# Side-chain chemistry at a nanobody interface with a RelE/ParE family toxin

A surface that combines exposed strand backbone, nonpolar side chains and charges of both signs requires a binder to cover hydrophobic groups while replacing the hydrogen bonds that polar groups make with water. Such a site lies on the target, a type II toxin-antitoxin system RelE/ParE family toxin from an Anaerolineales bacterium. The binder is a 125-residue nanobody, numbered sequentially rather than by an antibody scheme. All structures and binding effects here are computed, not observed.

Target sequence: MKAKILWLESALQDLEALSAKDIDLILRRVDLLSTFSFMGAPMLFDEWEGYRQLICGNQRVIYQVLEDGKIIEIAYIRHTCQHL

Starting nanobody: EVQLQASGGGFVQPGGSLRLSCAASGYTGGVINVGWFRQAPGKEREFVSAINTYSGSLTYYADSVKGRFTISRDNSKNTVYLQMNSLRAEDTATYYCAPAVLYGDVYDPSDYGYWGQGTQVTVSS

Here is the predicted structure of the unmutated complex.
Amino acid sequence: MKAKILWLESALQDLEALSAKDIDLILRRVDLLSTFSFMGAPMLFDEWEGYRQLICGNQRVIYQVLEDGKIIEIAYIRHTCQHL
Amino acid sequence: EVQLQASGGGFVQPGGSLRLSCAASGYTGGVINVGWFRQAPGKEREFVSAINTYSGSLTYYADSVKGRFTISRDNSKNTVYLQMNSLRAEDTATYYCAPAVLYGDVYDPSDYGYWGQGTQVTVSS
């Protein structure tokens, strides 16, 4: 089963701020989520409950798996040194 | 709302080349991919090629056109190009470009927005 990738406006804004190299890596890794939705690790409990993170170089892609695995919602991109 | 206009079609002999343009008038924010699709009379619309609007190196091609067609974009003009080389009679169709907003399935025409009029490509001797 192949999930559809849904990019939230917040994630697109985060993406636009990155270098071309970081953007290319993120997009290629996010494409894999359509097949391997759970390859990112669950985020620690607190305000991030239900979110997963996919590490792409020095960036983390914060996403959720919705609709029983049919939709991958890309919510934020944060530098790995950034407070969450 | 996002509207894309396809242009550059025409008549060409087999083995010839054409370059199609897909120009965005105004706003292109929120568009993840721009896709080219084609439809010959009596056939369903089929995927041709797509390019990511955030990474110009992330490109996609149908097997039937790979190696002959090249998709590219011009960031300064928000225009996507489809360079079609080594054209064959079976490439004859109306070519459409369309935006994919919010969805990431490049190959699925249902994930693309308004289709517009398209541009006719005819390959014939």

In the starting model, the binder's CDR3 pairs with the target strand spanning Lys4 to Trp7. CDR1 contributes Ile32 against target Trp7 and Leu12, CDR2 meets the helical surface, and framework Tyr60 hydrogen-bonds to target Asp31. Each variant is made from the best design so far, the incumbent.

## N33P and G56P

Neither Asn33 in CDR1 nor Gly56 in CDR2 touches the target consistently. The binder with both mutations should bind less avidly than the incumbent, here the starting design. It cannot be placed reliably on the target. Proline restricts the backbone and may distort a loop, but neither mutation can be singled out.

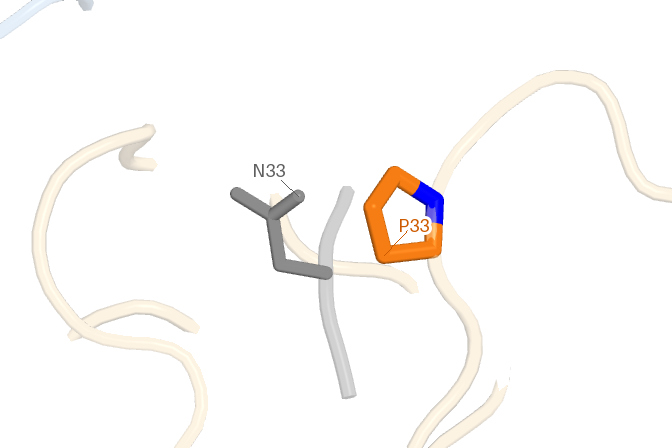
N33P, with no target residue near enough to draw; close-ups show old side chains in gray, new ones in orange and target residues in blue. Here and below, any dashes link polar atoms that lie close in one sampled model; the description keeps to bonds found in a majority of the models.

## L58W and D111R

Leu58 in CDR2 rests against target Leu27 and Arg28, while Asp111 in CDR3 forms a salt bridge with target Lys4. This variant is predicted to bind more weakly than the incumbent, and its bound geometry is uncertain. Crowding by tryptophan or repulsion between arginine and lysine could each contribute.

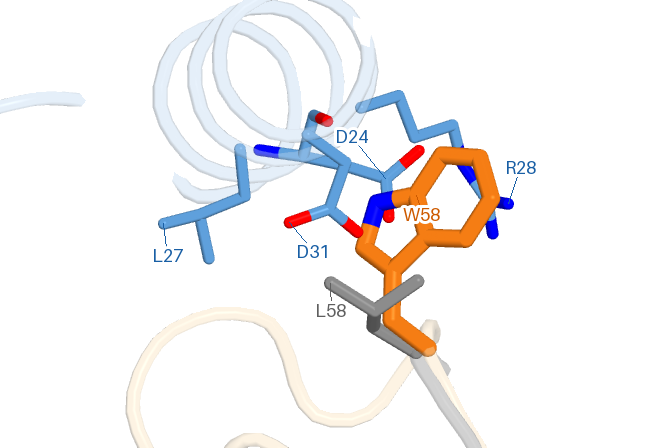
L58W overlaid on the incumbent's pose, with target Asp24, Leu27, Arg28 and Asp31.

## N52Y and S55A

In CDR2, Asn52 grazes target Leu27 and Ser55 hydrogen-bonds to target Asp24. The computed outcome is a binder likely looser than the incumbent. No dependable complex emerges. Alanine lacks the bonding hydroxyl and tyrosine adds bulk, so either could be responsible.

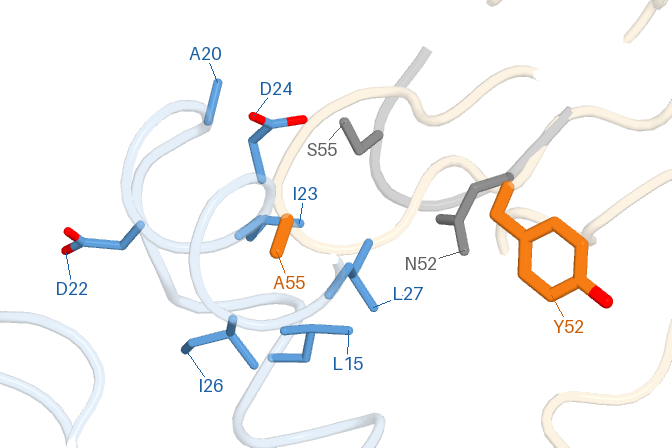
N52Y and S55A overlaid on the incumbent's pose, near target residues including Ile23, Asp24 and Leu27.

## N52F

Phenylalanine replaces binder Asn52, at the margin of target Leu27. The binder with N52F should bind less avidly than the incumbent. Its contacts are unresolved; although a leucine neighbor might suit a nonpolar ring, there may be too little room.

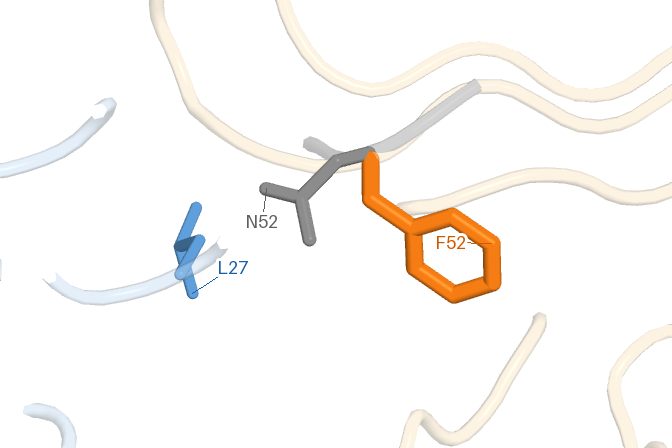
N52F overlaid on the incumbent's pose, with target Leu27.

## Y103F

Tyr103 in CDR3, which lies against target Lys4, loses its hydroxyl. This variant is predicted to bind about as strongly as the incumbent, which is retained. Phe103 makes a backbone hydrogen bond with target Ile5, while the one between binder Leu102 and target Trp7 disappears. These changes may offset each other, and the hydroxyl appears dispensable.

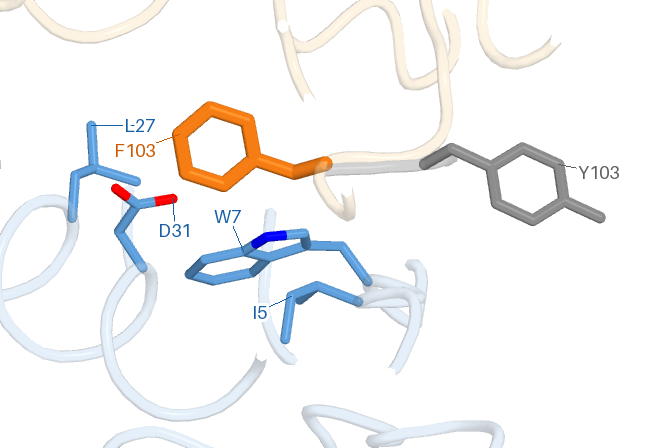
Y103F with the earlier binder overlaid on the new pose, showing target Ile5, Trp7, Leu27 and Asp31.

## Y54Q

Tyr54 in CDR2 covers target Leu12, Leu15 and Glu16. For Y54Q, the predicted outcome is a looser binder than the incumbent. Its placement is doubtful, but glutamine plausibly offers neither a broad face for the leucines nor a charge for the glutamate.

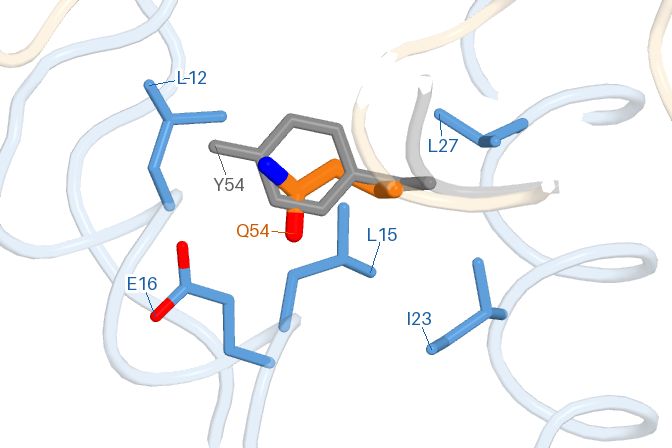
Y54Q with target Leu12, Leu15, Glu16, Ile23 and Leu27.

## S55A and D108E

Binder Ser55 hydrogen-bonds to target Asp24, and Asp108 in CDR3 pairs with the charge of target Lys4. The binder with both mutations should bind less avidly than the incumbent. Without a trustworthy structure, the missing hydroxyl and the longer reach of glutamate both remain possible causes.

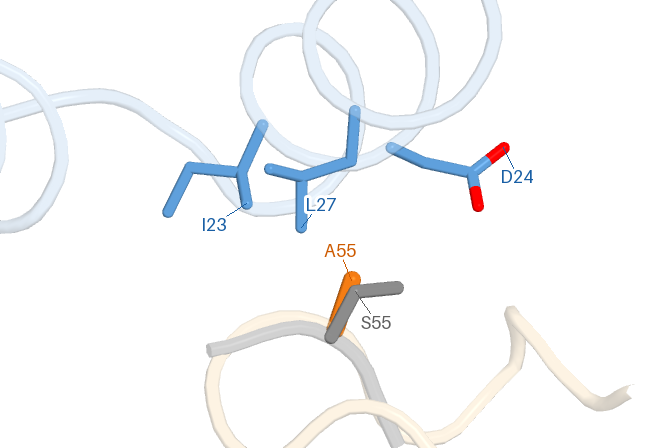
S55A with target Ile23, Asp24 and Leu27.

## S55K

Lysine replaces binder Ser55, the partner of target Asp24. This variant is predicted to bind more weakly than the incumbent and has no well-defined binding mode. Opposite charges are apparently insufficient, perhaps because lysine is too long for the space serine occupies.

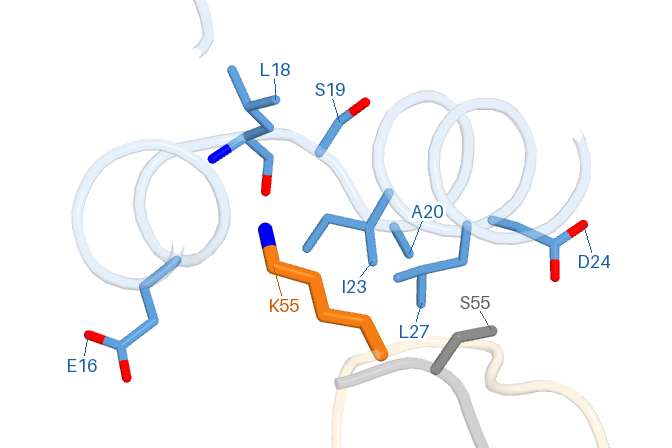
S55K overlaid on the incumbent's pose, near target residues including Glu16, Ile23 and Asp24.

## N52Y

Binder Asn52, in marginal contact with target Leu27, now becomes tyrosine on its own. The computed result is a binder likely looser than the incumbent, which is still the starting design. The complex is poorly defined, as with phenylalanine, suggesting that this position does not accommodate an aromatic ring.

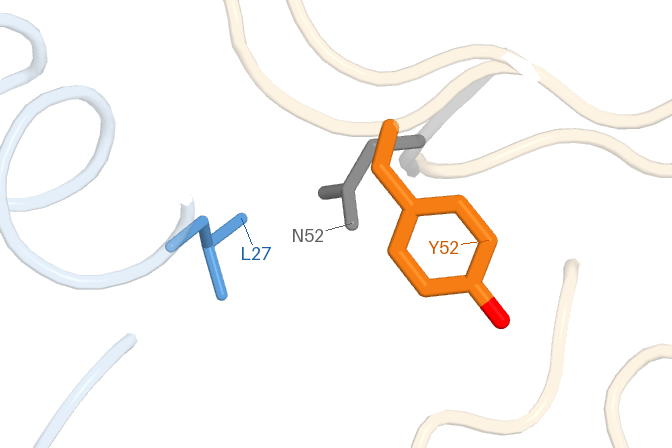
N52Y with target Leu27.

## G104Y

Gly104 in CDR3 forms a backbone hydrogen bond with target Ile5. The binder with G104Y should bind far more avidly than the incumbent, and the mutation is carried forward.

Tyr104 preserves the backbone bond, packs against target Ile5 and Trp7, and hydrogen-bonds to Trp7. The ring probably helps by covering nonpolar surface that glycine leaves open. Elsewhere, binder Ser57 gains a hydrogen bond to target Arg28, and binder Ser55 and Tyr60 settle against target Asp24 and Asp31, respectively.

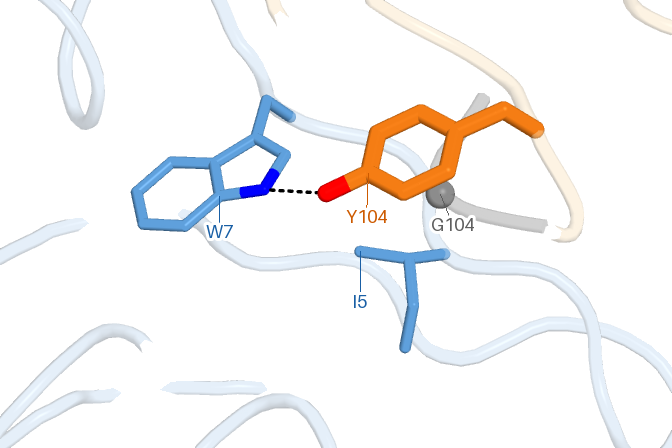
G104Y with target Ile5 and Trp7.

## G29F and Y54R

Gly29 in CDR1 has no persistent target contact. Binder Tyr54 covers target Leu12, Leu15 and Glu16, and in this incumbent also hydrogen-bonds to Glu16. The variant is predicted to bind more strongly and becomes the incumbent.

Phe29 lies across target Glu9, Leu12, Gln13 and Glu16. Arg54 keeps contact with Leu12 and forms a salt bridge with Glu16, although binder Ser55 loses its packing against target Asp24. Added helix coverage and charge pairing could both contribute, but their effects are not separated.

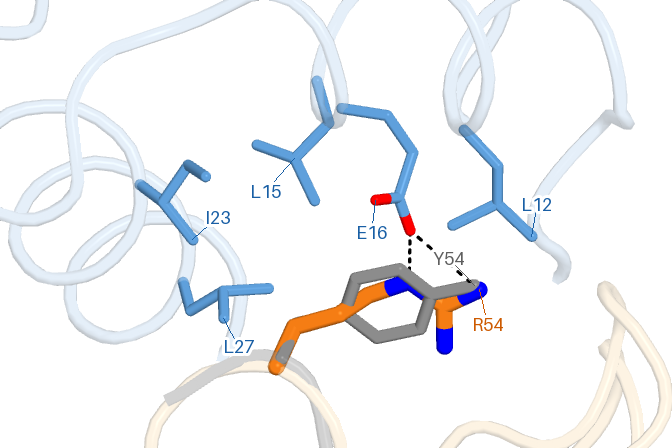
Y54R with target Leu12, Leu15, Glu16, Ile23 and Leu27.

## Y104G

This reversion removes the binder's ring from target Ile5 and Trp7. The predicted outcome is a far looser binder than the incumbent, with no reliable bound arrangement. Phe29 and Arg54 apparently cannot compensate for the loss of Tyr104.

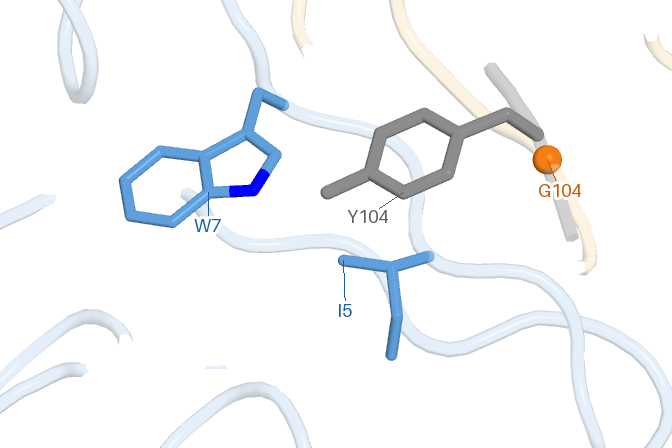
Y104G with target Ile5 and Trp7.

## G56P

Binder Gly56, which lacks a lasting target contact, now becomes proline without N33P. This binder should bind more avidly than the incumbent and replaces it.

Pro56 also stays off the target, but binder Ser55 and Leu58 gain packing against target Asp24 and Arg28, respectively. Proline may hold CDR2 in a favorable shape. That casts suspicion on N33P in the earlier pair, although the surrounding sequence has also changed.

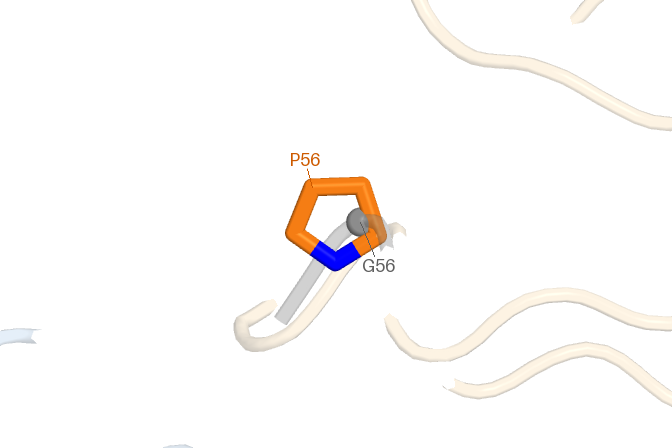
G56P, with no target residue near enough to draw.

## Y104G in the Pro56 background

Binder Tyr104, still engaging target Ile5 and Trp7, again becomes glycine. This variant is predicted to bind far more weakly than the incumbent. The backbone bond to Ile5 survives, while the side-chain contacts vanish, as does packing between binder Ser55 and target Asp24. The advantage of tyrosine therefore seems to lie beyond backbone pairing.

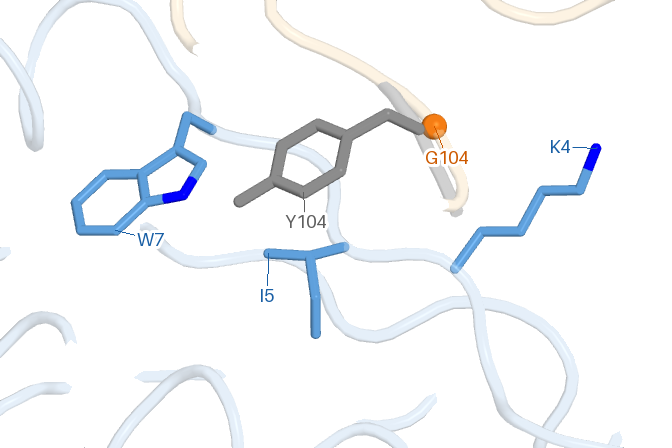
Y104G with target Lys4, Ile5 and Trp7.

## S110D

Ser110 in CDR3 makes no sustained contact with the target. The computed outcome for S110D is a binder likely on par with the incumbent, and the mutation is not kept. Aspartate likewise finds no partner, which may explain why the added charge matters little.

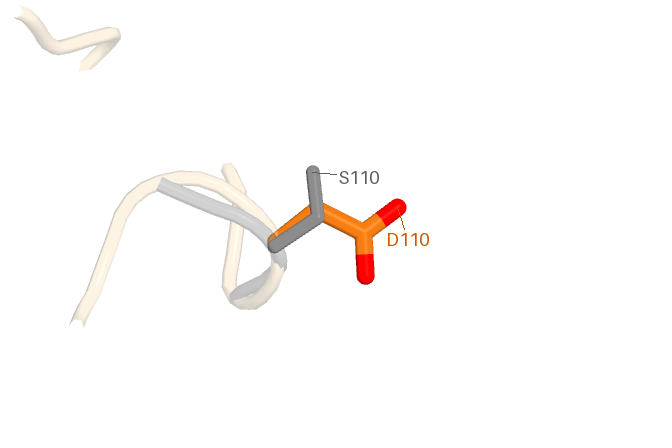
S110D, with no target residue near enough to draw.

## Y103I

Binder Tyr103 now rests against target Lys4, Leu6 and Ile71. The binder with Y103I should bind less avidly than the incumbent. Isoleucine retains Lys4 and Leu6 but misses Ile71, and binder Leu102 loses packing against target Trp7. Given the earlier tolerance of phenylalanine, the reach of an aromatic ring seems to matter.

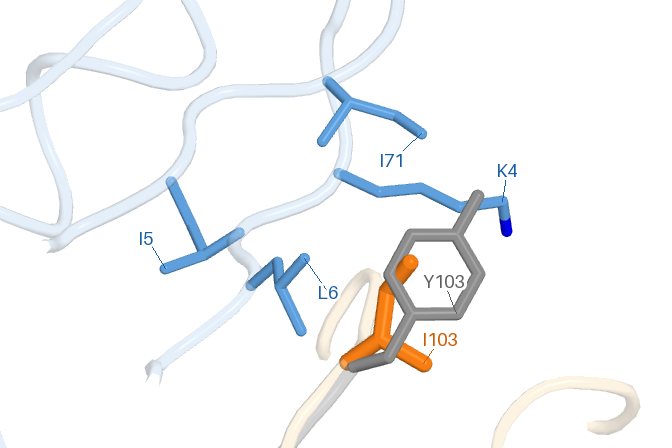
Y103I with target Lys4, Ile5, Leu6 and Ile71.

## G30R and Y104G

Gly30 in CDR1 only brushes target Leu12, whereas binder Tyr104 engages target Ile5 and Trp7. This variant is predicted to bind far more weakly than the incumbent, and its position on the target is uncertain. Losing Tyr104 could account for the decline alone, leaving the effect of Arg30 unknown.

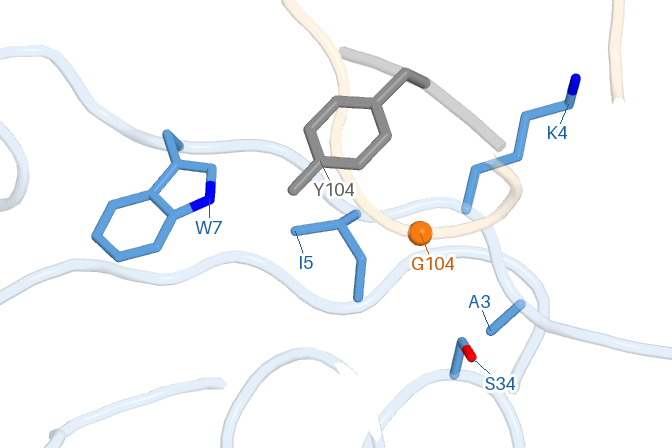
Y104G overlaid on the incumbent's pose, near target residues including Lys4, Ile5 and Trp7.

## S55G

Binder Ser55 both packs against and hydrogen-bonds to target Asp24. The predicted outcome for S55G is a far looser binder than the incumbent. Glycine scarcely reaches Asp24, and binder Ser57 loses its backbone hydrogen bond to target Arg28. The missing hydroxyl and greater loop flexibility may both contribute.

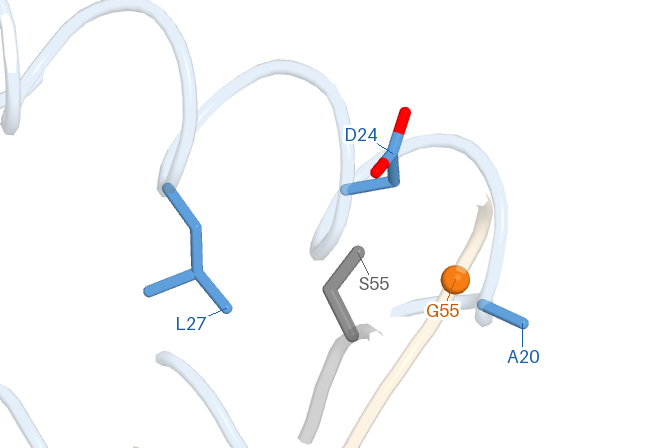
S55G with target Ala20, Asp24 and Leu27.

## The resulting design: G29F, Y54R, G56P and G104Y

The best design carries these four mutations. Its interface is modelled with confidence, and it is predicted to bind far more strongly than the starting nanobody.

Final sequence: EVQLQASGGGFVQPGGSLRLSCAASGYTFGVINVGWFRQAPGKEREFVSAINTRSPSLTYYADSVKGRFTISRDNSKNTVYLQMNSLRAEDTATYYCAPAVLYYDVYDPSDYGYWGQGTQVTVSS

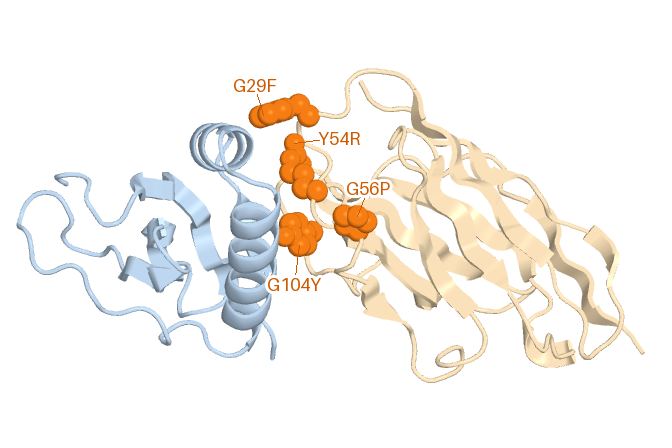
The whole final complex, with the target pale blue, the binder pale orange and side chains that differ from the start as orange spheres.

## What the target favors

Along the target strand, the predictions favor backbone pairing through binder Leu102 and Tyr104, with the Tyr104 ring covering target Ile5 and Trp7. They also favor an aromatic residue at binder position 103. Acidic Asp108 and Asp111 pair with target Lys4, though neither is varied alone.

On the helices, the favored binder presents a small hydroxyl at position 55 to target Asp24, followed by Pro56, with Ser57, Leu58 and Tyr60 extending the contact to target Arg28 and Asp31. An aromatic residue at binder position 29 and a positive one at 54 are favored as a pair, facing target Leu12 and Glu16.

Within the binder, the predictions argue most strongly against glycine at 55 or 104, and also against aromatic rings at 52, glutamine at 54, lysine at 55 and isoleucine at 103.